Fitting a minibinder to the helical surface of a DUF892 protein

A surface that mixes leucines and an aromatic ring with acids, bases and exposed backbone poses an awkward chemical problem: a binder has to cover the greasy parts without stranding polar groups away from water. Such was the site on this target, a DUF892 family protein from Chitinophagaceae.

The target sequence: MTEEDARFYRLAALLNEAILHDFESVVRLLYRVDVPEKKVRAALAENNADAGTVLARLLLEREREKAASRARYRMPDEDIPEDERW

The starting binder, a 91-residue minibinder: QKEKEELNKIRYRKQFKEIYNKYVKNKGINISEEEFVKIGEKLIRNYLRAKKSGSAAAQWELGRFFYKFGINAKKDQSKEKKIISILKESQ

Co-folded model of the target and the binder:
Amino acid sequence: MTEEDARFYRLAALLNEAILHDFESVVRLLYRVDVPEKKVRAALAENNADAGTVLARLLLEREREKAASRARYRMPDEDIPEDERW
Amino acid sequence: QKEKEELNKIRYRKQFKEIYNKYVKNKGINISEEEFVKIGEKLIRNYLRAKKSGSAAAQWELGRFFYKFGINAKKDQSKEKKIISILKESQ
């Protein structure tokens, strides 16, 4: 098992528990990482996986996008559309 | 099999009646005990069935229902911080 696979599984497990017991923290996390609710709802509807796995994928994808944006010598972290907020 | 399913249904309905009285009854939310209990029992059954089949939406909807009414909150900021730490391991 690769280190990236282990990280993914650890993240998914934590999210699976938080969805049921600390949903507010999950919402806060999605906002902090900048994953829009519309994208979350679409991913949950299209997948037969557990919800923690779906969210872990979305969060890691967004973190990769932010890292790629920083590598282009720019960080537009203030450009969140008002109508896409929770 | 059918008898076990009926006993579980009675158990969940009793649990959601207790939840209603503790978290919902006096909050001015326009929902009857019977309706609340029916929704809660349906959502928990869908989640348990979906846990075997892998439906992400059922799990999310049960969690959102709990959050909407302030039910079963186990706030643990150490877990939130750990999630953030794991996300940043790739930096």

All structures here were computer models, and the effects on binding were predicted from those modelled interfaces rather than measured.

At the start, the binder's third helix laid W60 against target F23, V26, L30, V40, L44 and L55, while its fourth helix ran along target L11, L14, L29, L59 and L60. Every replacement below is in the binder, and each design was built on and compared with the incumbent, the best design up to that point.

I44M, in the second helix, was predicted to bind about as well as the starting design. Neither isoleucine nor methionine made lasting contact with the target, so there was little to gain or lose directly. The replacement was not kept.

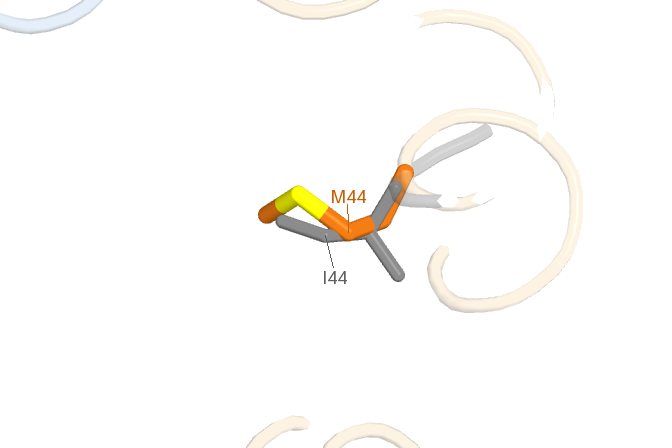
I44M, with no target residue near enough to draw; in the close-ups the old side chain is gray, the new one orange and target residues blue. The close-ups each come from a single predicted structure, whose polar contacts are dashed; only those that persist from model to model count as bonds in the text.

G54L/Q59L/L62I was predicted to bind worse. G54, in the loop before the third helix, had shared a backbone hydrogen bond with target A49, which disappeared with leucine. In the helix itself, Q59 had hydrogen-bonded to target N16 and the backbone of target A51; leucine, lacking an amide, simply lay against target L20. I62 kept the old contact with that same leucine. The lost polar bonds were a plausible cause, though the replacements could not be separated.

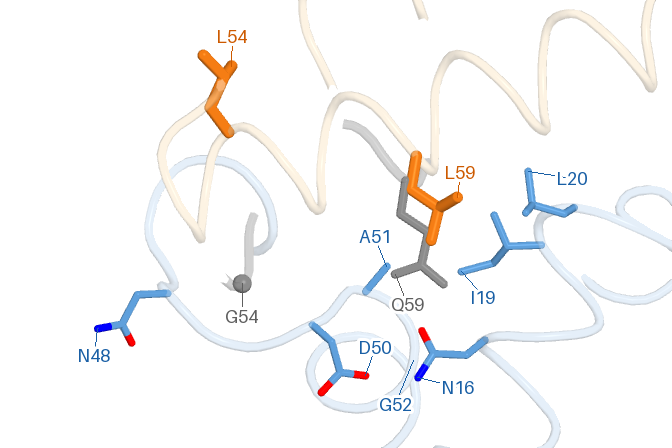
Q59L and G54L, with target N16, L20, D50 and A51 among the residues shown.

The prediction for S53Y/N72T/E80N was also for worse binding. Position 53, in the second helix, and loop position 72 only grazed the target before and after. The clearest change came in the fourth helix, where E80 had formed a salt bridge with target R28. Neutral asparagine preserved a hydrogen bond to target S25 but gave up the charge pair, which may have contributed.

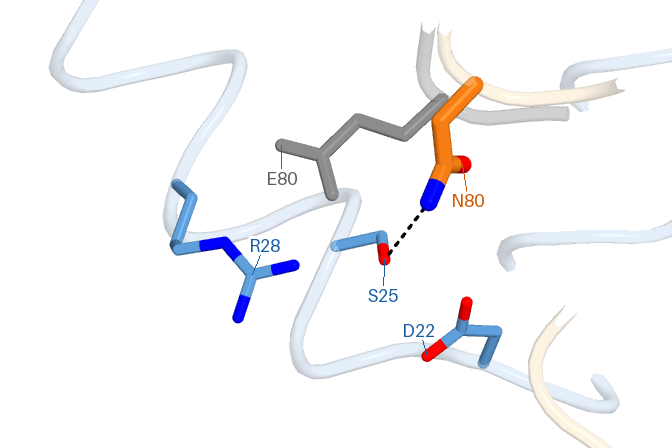
E80N beside target D22, S25 and R28.

With Q59F/A73L/Q91F, predicted binding was far worse. The original residues had supplied the hydrogen bonds from Q59, a light touch from loop residue A73 on target H21, and a hydrogen bond from terminal Q91 to target E63. Larger, nonpolar side chains might have crowded these polar spots, but the model found no reliable placement for the binder, so the new contacts were unknown.

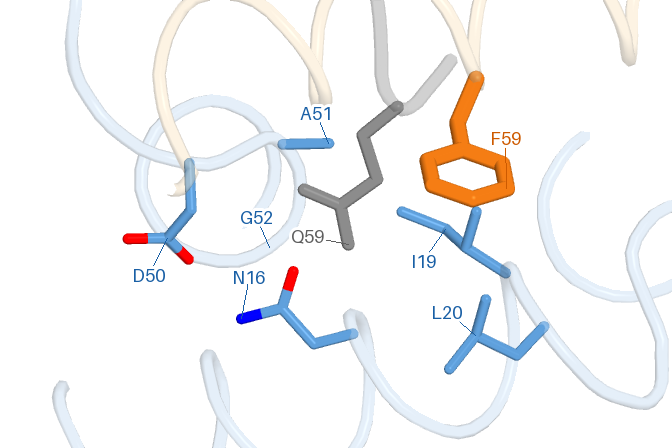
Q59F with target N16, I19, L20 and A51.

G54A/K75I/Q91M came out worse in predicted binding. Even alanine at 54 was accompanied by loss of the backbone bond to target A49, and neighbouring A56 lost its own, as it had with G54L. Glycine may have allowed a loop shape that other residues resist. Meanwhile, I75 surrendered a loop salt bridge to target E24, and M91 traded its hydrogen bond for packing against target E63 and R64.

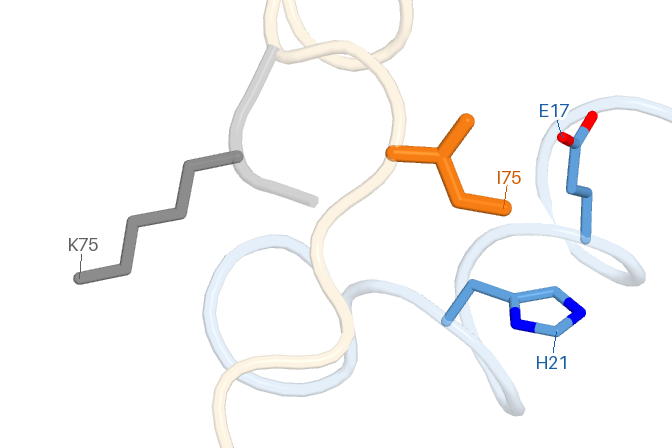
K75I near target E17 and H21, with the old binder superimposed on the new pose.

A56N/K75N/E89D was likewise predicted to bind worse. At the start of the third helix, N56 touched more of the target than alanine had, with hydrogen bonds to the backbone of target N47 and A49. However, N75 lost the bridge to target E24, and the shorter D89, in the binder's tail, no longer paired with target R10. The richer contacts at 56 did not translate into a better design overall.

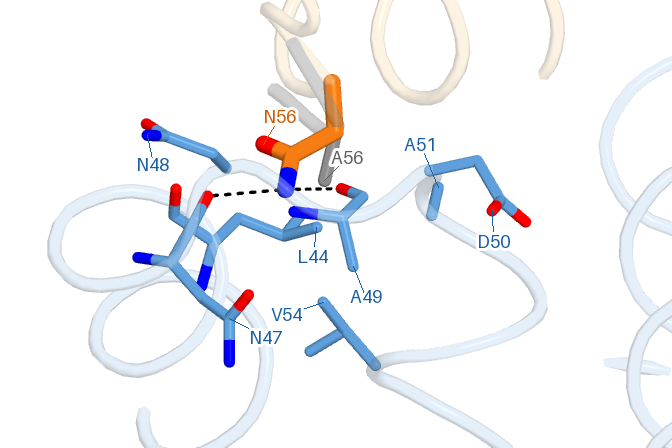
A56N against target L44, N47, A49, D50 and A51.

K75S alone left predicted binding essentially unchanged. Serine only skimmed target D22, E24 and S25, and the salt bridge was gone. That bridge therefore seemed dispensable, perhaps because water competes well for charges on a loop, and its loss was unlikely to explain the previous two outcomes by itself. Lysine stayed.

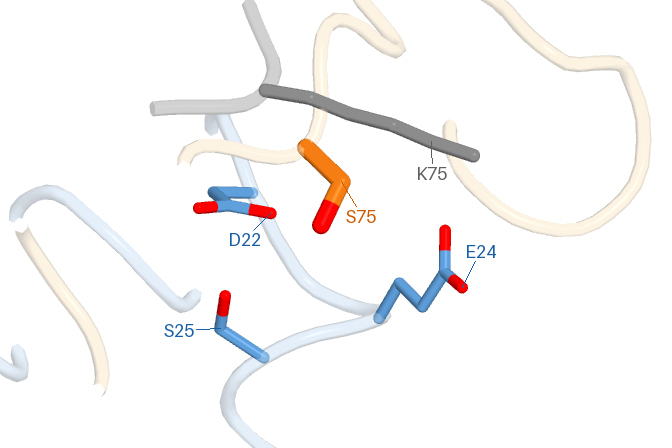
K75S next to target D22, E24 and S25.

For A57E, in the third helix, the prediction was again level with the incumbent. Alanine had hardly reached target L44, whereas the glutamate variant packed against target L44 and A45 and made a backbone hydrogen bond to L44. There was evidently room for a flexible, charged side chain, but no clear benefit, and it was not retained.

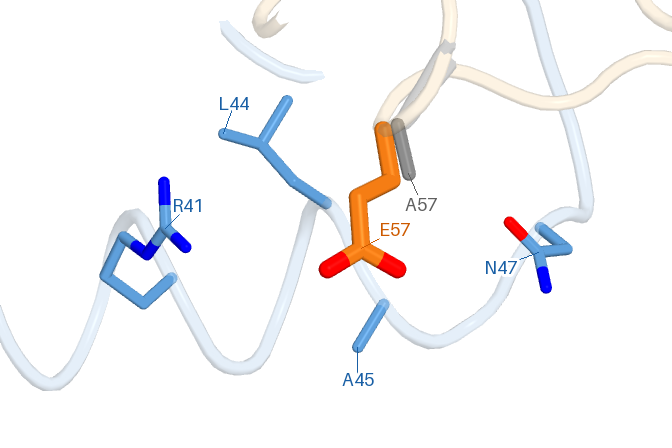
A57E with target R41, L44, A45 and N47.

A57F/Y67V/K74R was predicted to bind far worse. Y67, in the third helix, had covered target F23 and E24, and loop residue K74 had rested on target H21 and bonded to its backbone. Valine would offer much less surface than the tyrosine ring, and phenylalanine at 57 could be harder to accommodate than glutamate. With no trustworthy model of the complex, both ideas remained conjecture.

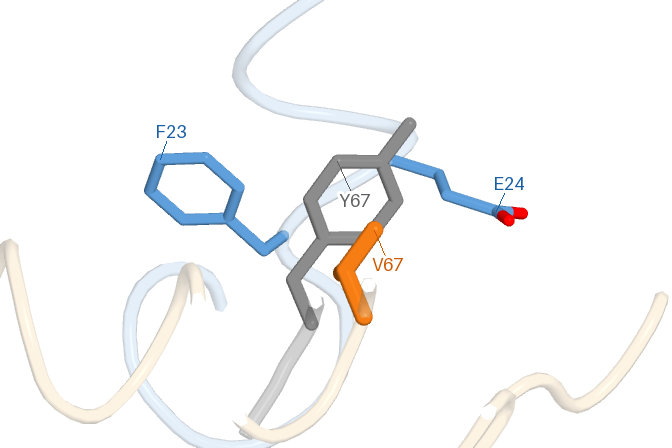
Y67V beside target F23 and E24.

E89S made no appreciable difference to predicted binding. The tail glutamate had leaned on target R7 and paired with target R10, while serine merely brushed R7. This peripheral salt bridge also appeared to be worth little. The incumbent stood.

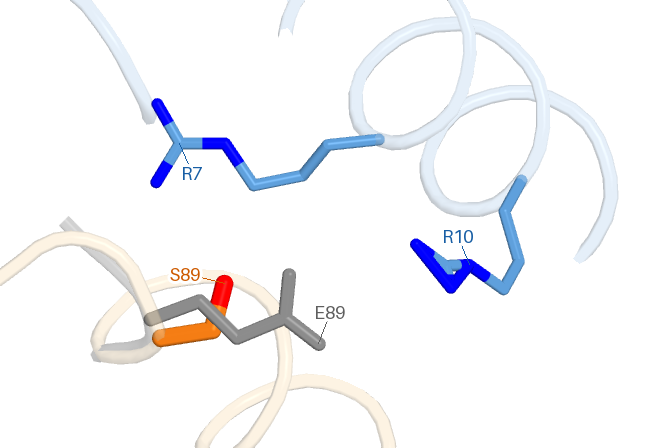
E89S with target R7 and R10.

K75Q, too, was predicted to bind much like the incumbent and was set aside. Glutamine kept only a faint contact with target E24, supporting the view that this loop position did not need a positive charge.

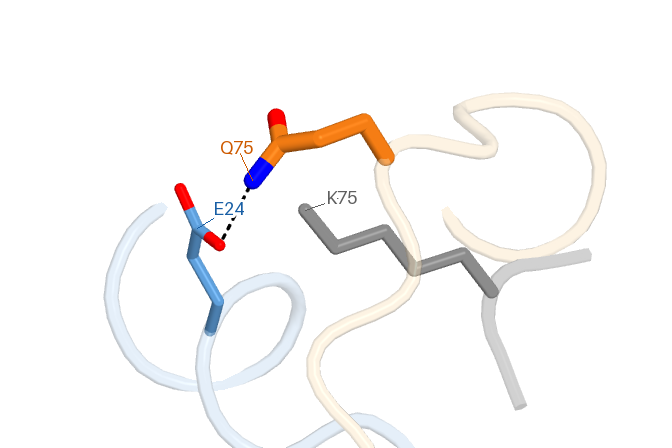
K75Q and target E24, with the old binder overlaid on the new pose.

G63A, in the middle of the third helix, was predicted to bind worse. Glycine had sat just at the edge of contact with target I19, L20 and F23. The added methyl pressed on I19 and F23, and binder L62 lost its packing against target L20. Alanine normally suits a helix better than glycine, so the likely explanation was steric: the two surfaces approached so closely that even a methyl acted as a wedge.

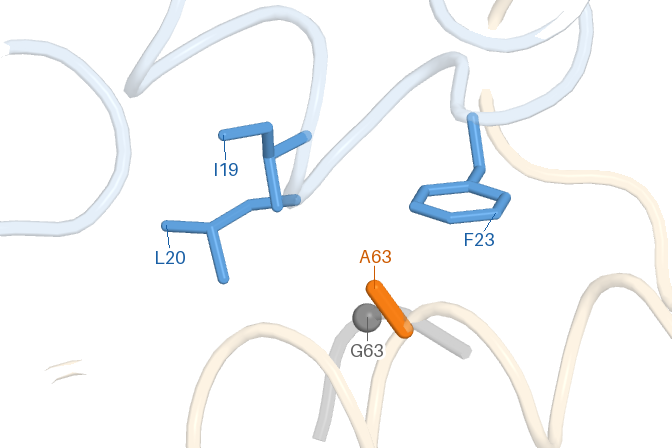
G63A facing target I19, L20 and F23.

Q59W/L62M/K82W gave far worse predicted binding. It removed the amide that had bonded to target N16 and A51, altered the leucine lying on target L20, and put a large ring where K82, in the fourth helix, had met target L14. Excess bulk was a reasonable suspicion, but the binder's position was too uncertain for any new contacts to be read.

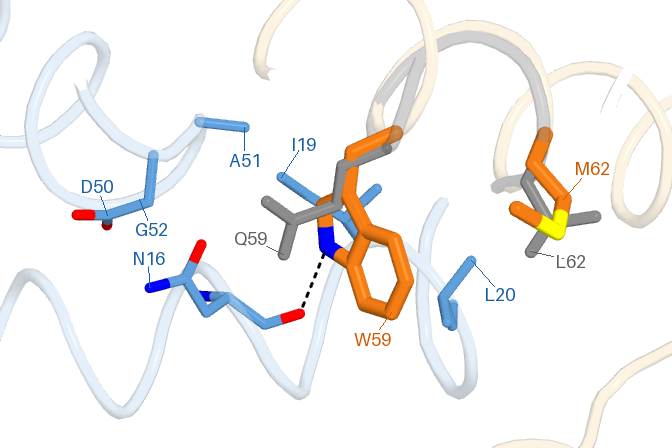
Q59W and L62M near target N16, I19, L20 and A51.

S55D/L62V/N72R was predicted to bind better and became the incumbent. The replaced residues did little directly: loop residues D55 and R72 only skirted the target, as their predecessors had, and V62 drew back from target L20. The gains appeared elsewhere. Y12, in the binder's first helix, now packed on and hydrogen-bonded to target H21, and Y47, in the second, bonded to the backbone of target N16. A smaller residue at 62 may have let these helices settle closer, but no replacement was tested alone, so the credit belonged to the set.

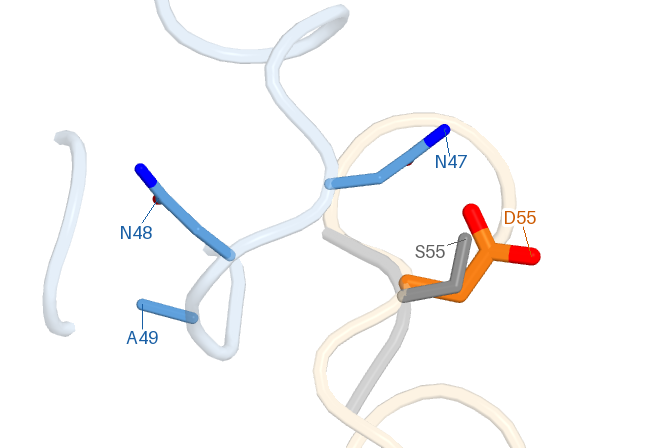
S55D beside target N47, N48 and A49.

On this new background, Y47F/K51D/F66V was predicted to bind far worse. F47 still lay against target I19 and L20 but had no hydroxyl for the backbone of target N16. Also in the second helix, K51 had packed on target N16, and the aspartate replacing it brought a negative charge close to target D50. In the third helix, V66 largely lost the contact F66 had made with target L20. A missing hydrogen bond, repulsion and thinner packing could all have contributed.

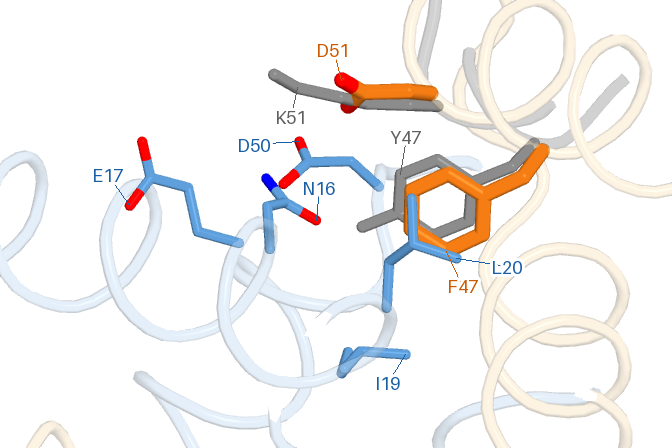
Y47F and K51D with target N16, I19, L20 and D50.

K82R neither raised nor lowered predicted binding noticeably. Arginine lay against target L14 just as lysine had, presumably because both offer a hydrocarbon stem beneath a charged tip. It was not carried forward.

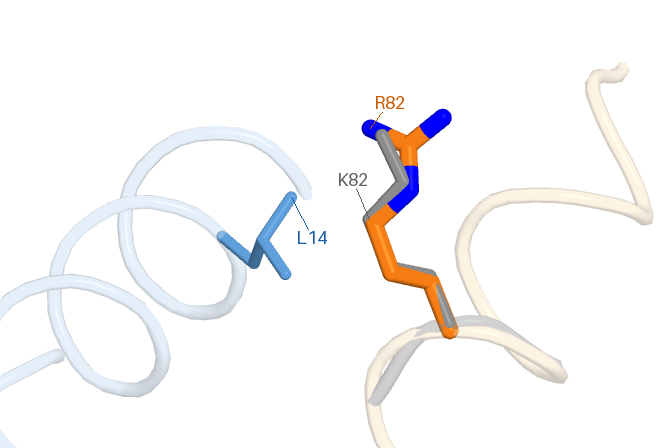
K82R against target L14.

Predicted binding for A57W/G63F/K82V was far worse. In the incumbent, A57 bonded to the backbone of target L44, G63 lay near target I19 and F23, and K82 touched target L14. No dependable complex emerged for the variant. Since a methyl at 63 had already been unfavorable, a phenyl ring there was the natural suspect, although the other replacements could have shared the blame.

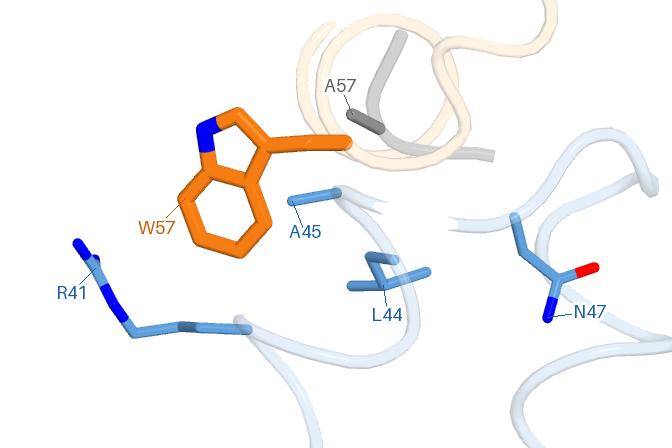
A57W with target R41, L44, A45 and N47.

L87V, in the fourth helix, was predicted to bind better and took over as the incumbent. Leucine had packed on target L11, L59 and L60; valine kept L11 and L59 and met target E63 instead of L60. Neighbouring binder K88 also came to rest on E63, while some contacts were lost, including that of binder I83 with target L29. The shorter hydrophobic side chain probably let the end of the helix seat differently, a fit that apparently outweighed those losses.

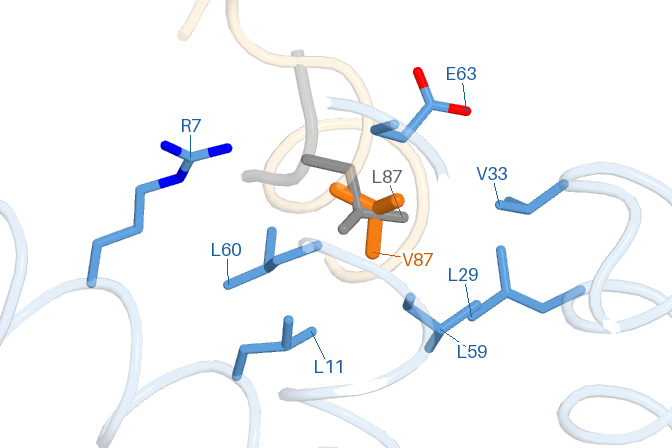
L87V among target L11, L59, L60 and E63.

K51M/A57P/F66V was predicted to bind far worse. M51 still packed on target N16, but with proline at 57 the backbone bond to target L44 vanished, as one might expect from a residue with no amide hydrogen and a constrained backbone. V66 again fell short of target L20, and binder W60 lost touch with target L30. F66V had now appeared in two heavily penalized designs, which was suggestive without isolating it.

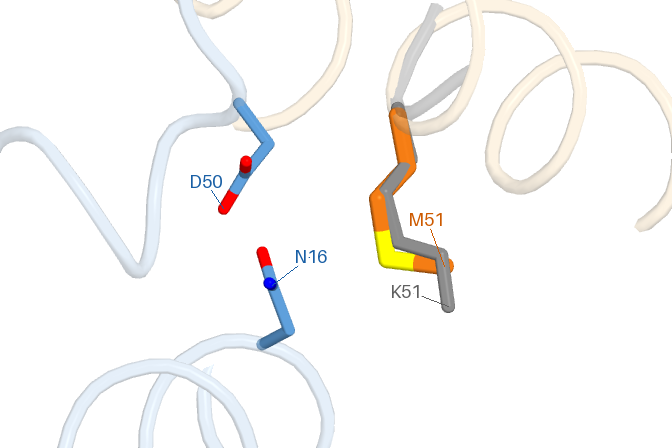
K51M near target N16 and D50.

The best design overall was therefore S55D/L62V/N72R/L87V, which had a confidently modelled interface and was predicted to bind far better than the start.

Its sequence: QKEKEELNKIRYRKQFKEIYNKYVKNKGINISEEEFVKIGEKLIRNYLRAKKSGDAAAQWEVGRFFYKFGIRAKKDQSKEKKIISIVKESQ

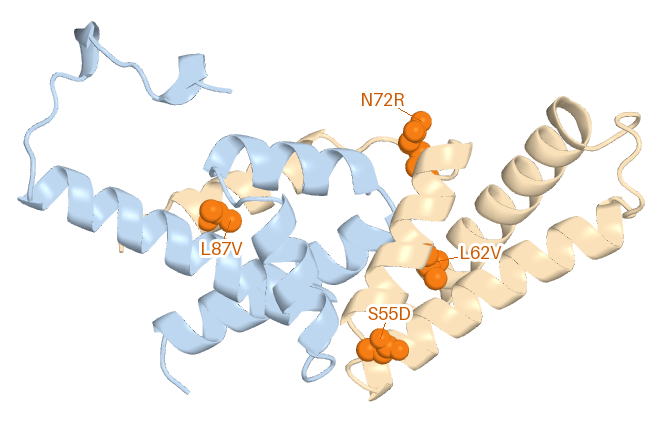
The whole final complex, with the target pale blue, the binder pale orange and the side chains that differ from the start as orange spheres.

For this target, the predictions favored close fit over added bulk. The modelled interface rested on binder W60 in the hydrophobic patch around target F23, V26, L30, L44 and L55, a residue never varied, with aromatic F66 and Y67 covering target L20 and F23. Single replacements gave the firmest lessons: glycine was preferred to alanine at binder position 63, and valine to leucine at 87, against target L11 and L59.

The predictions also favored, on less direct evidence, binder G54 beside the target's A49 loop, the Q59 amide at target N16 and A51, hydroxyl-bearing Y12 and Y47 at target H21 and N16, and acidic E80 opposite target R28. Binder positions 75 and 89 tolerated neutral polar residues, and 82 accepted either long basic side chain. Judging from combined replacements, the things to avoid were large rings at binder positions 57, 59 and 63, proline at 57, valine in place of the aromatics at 66 and 67, and an acid at 51 facing target D50.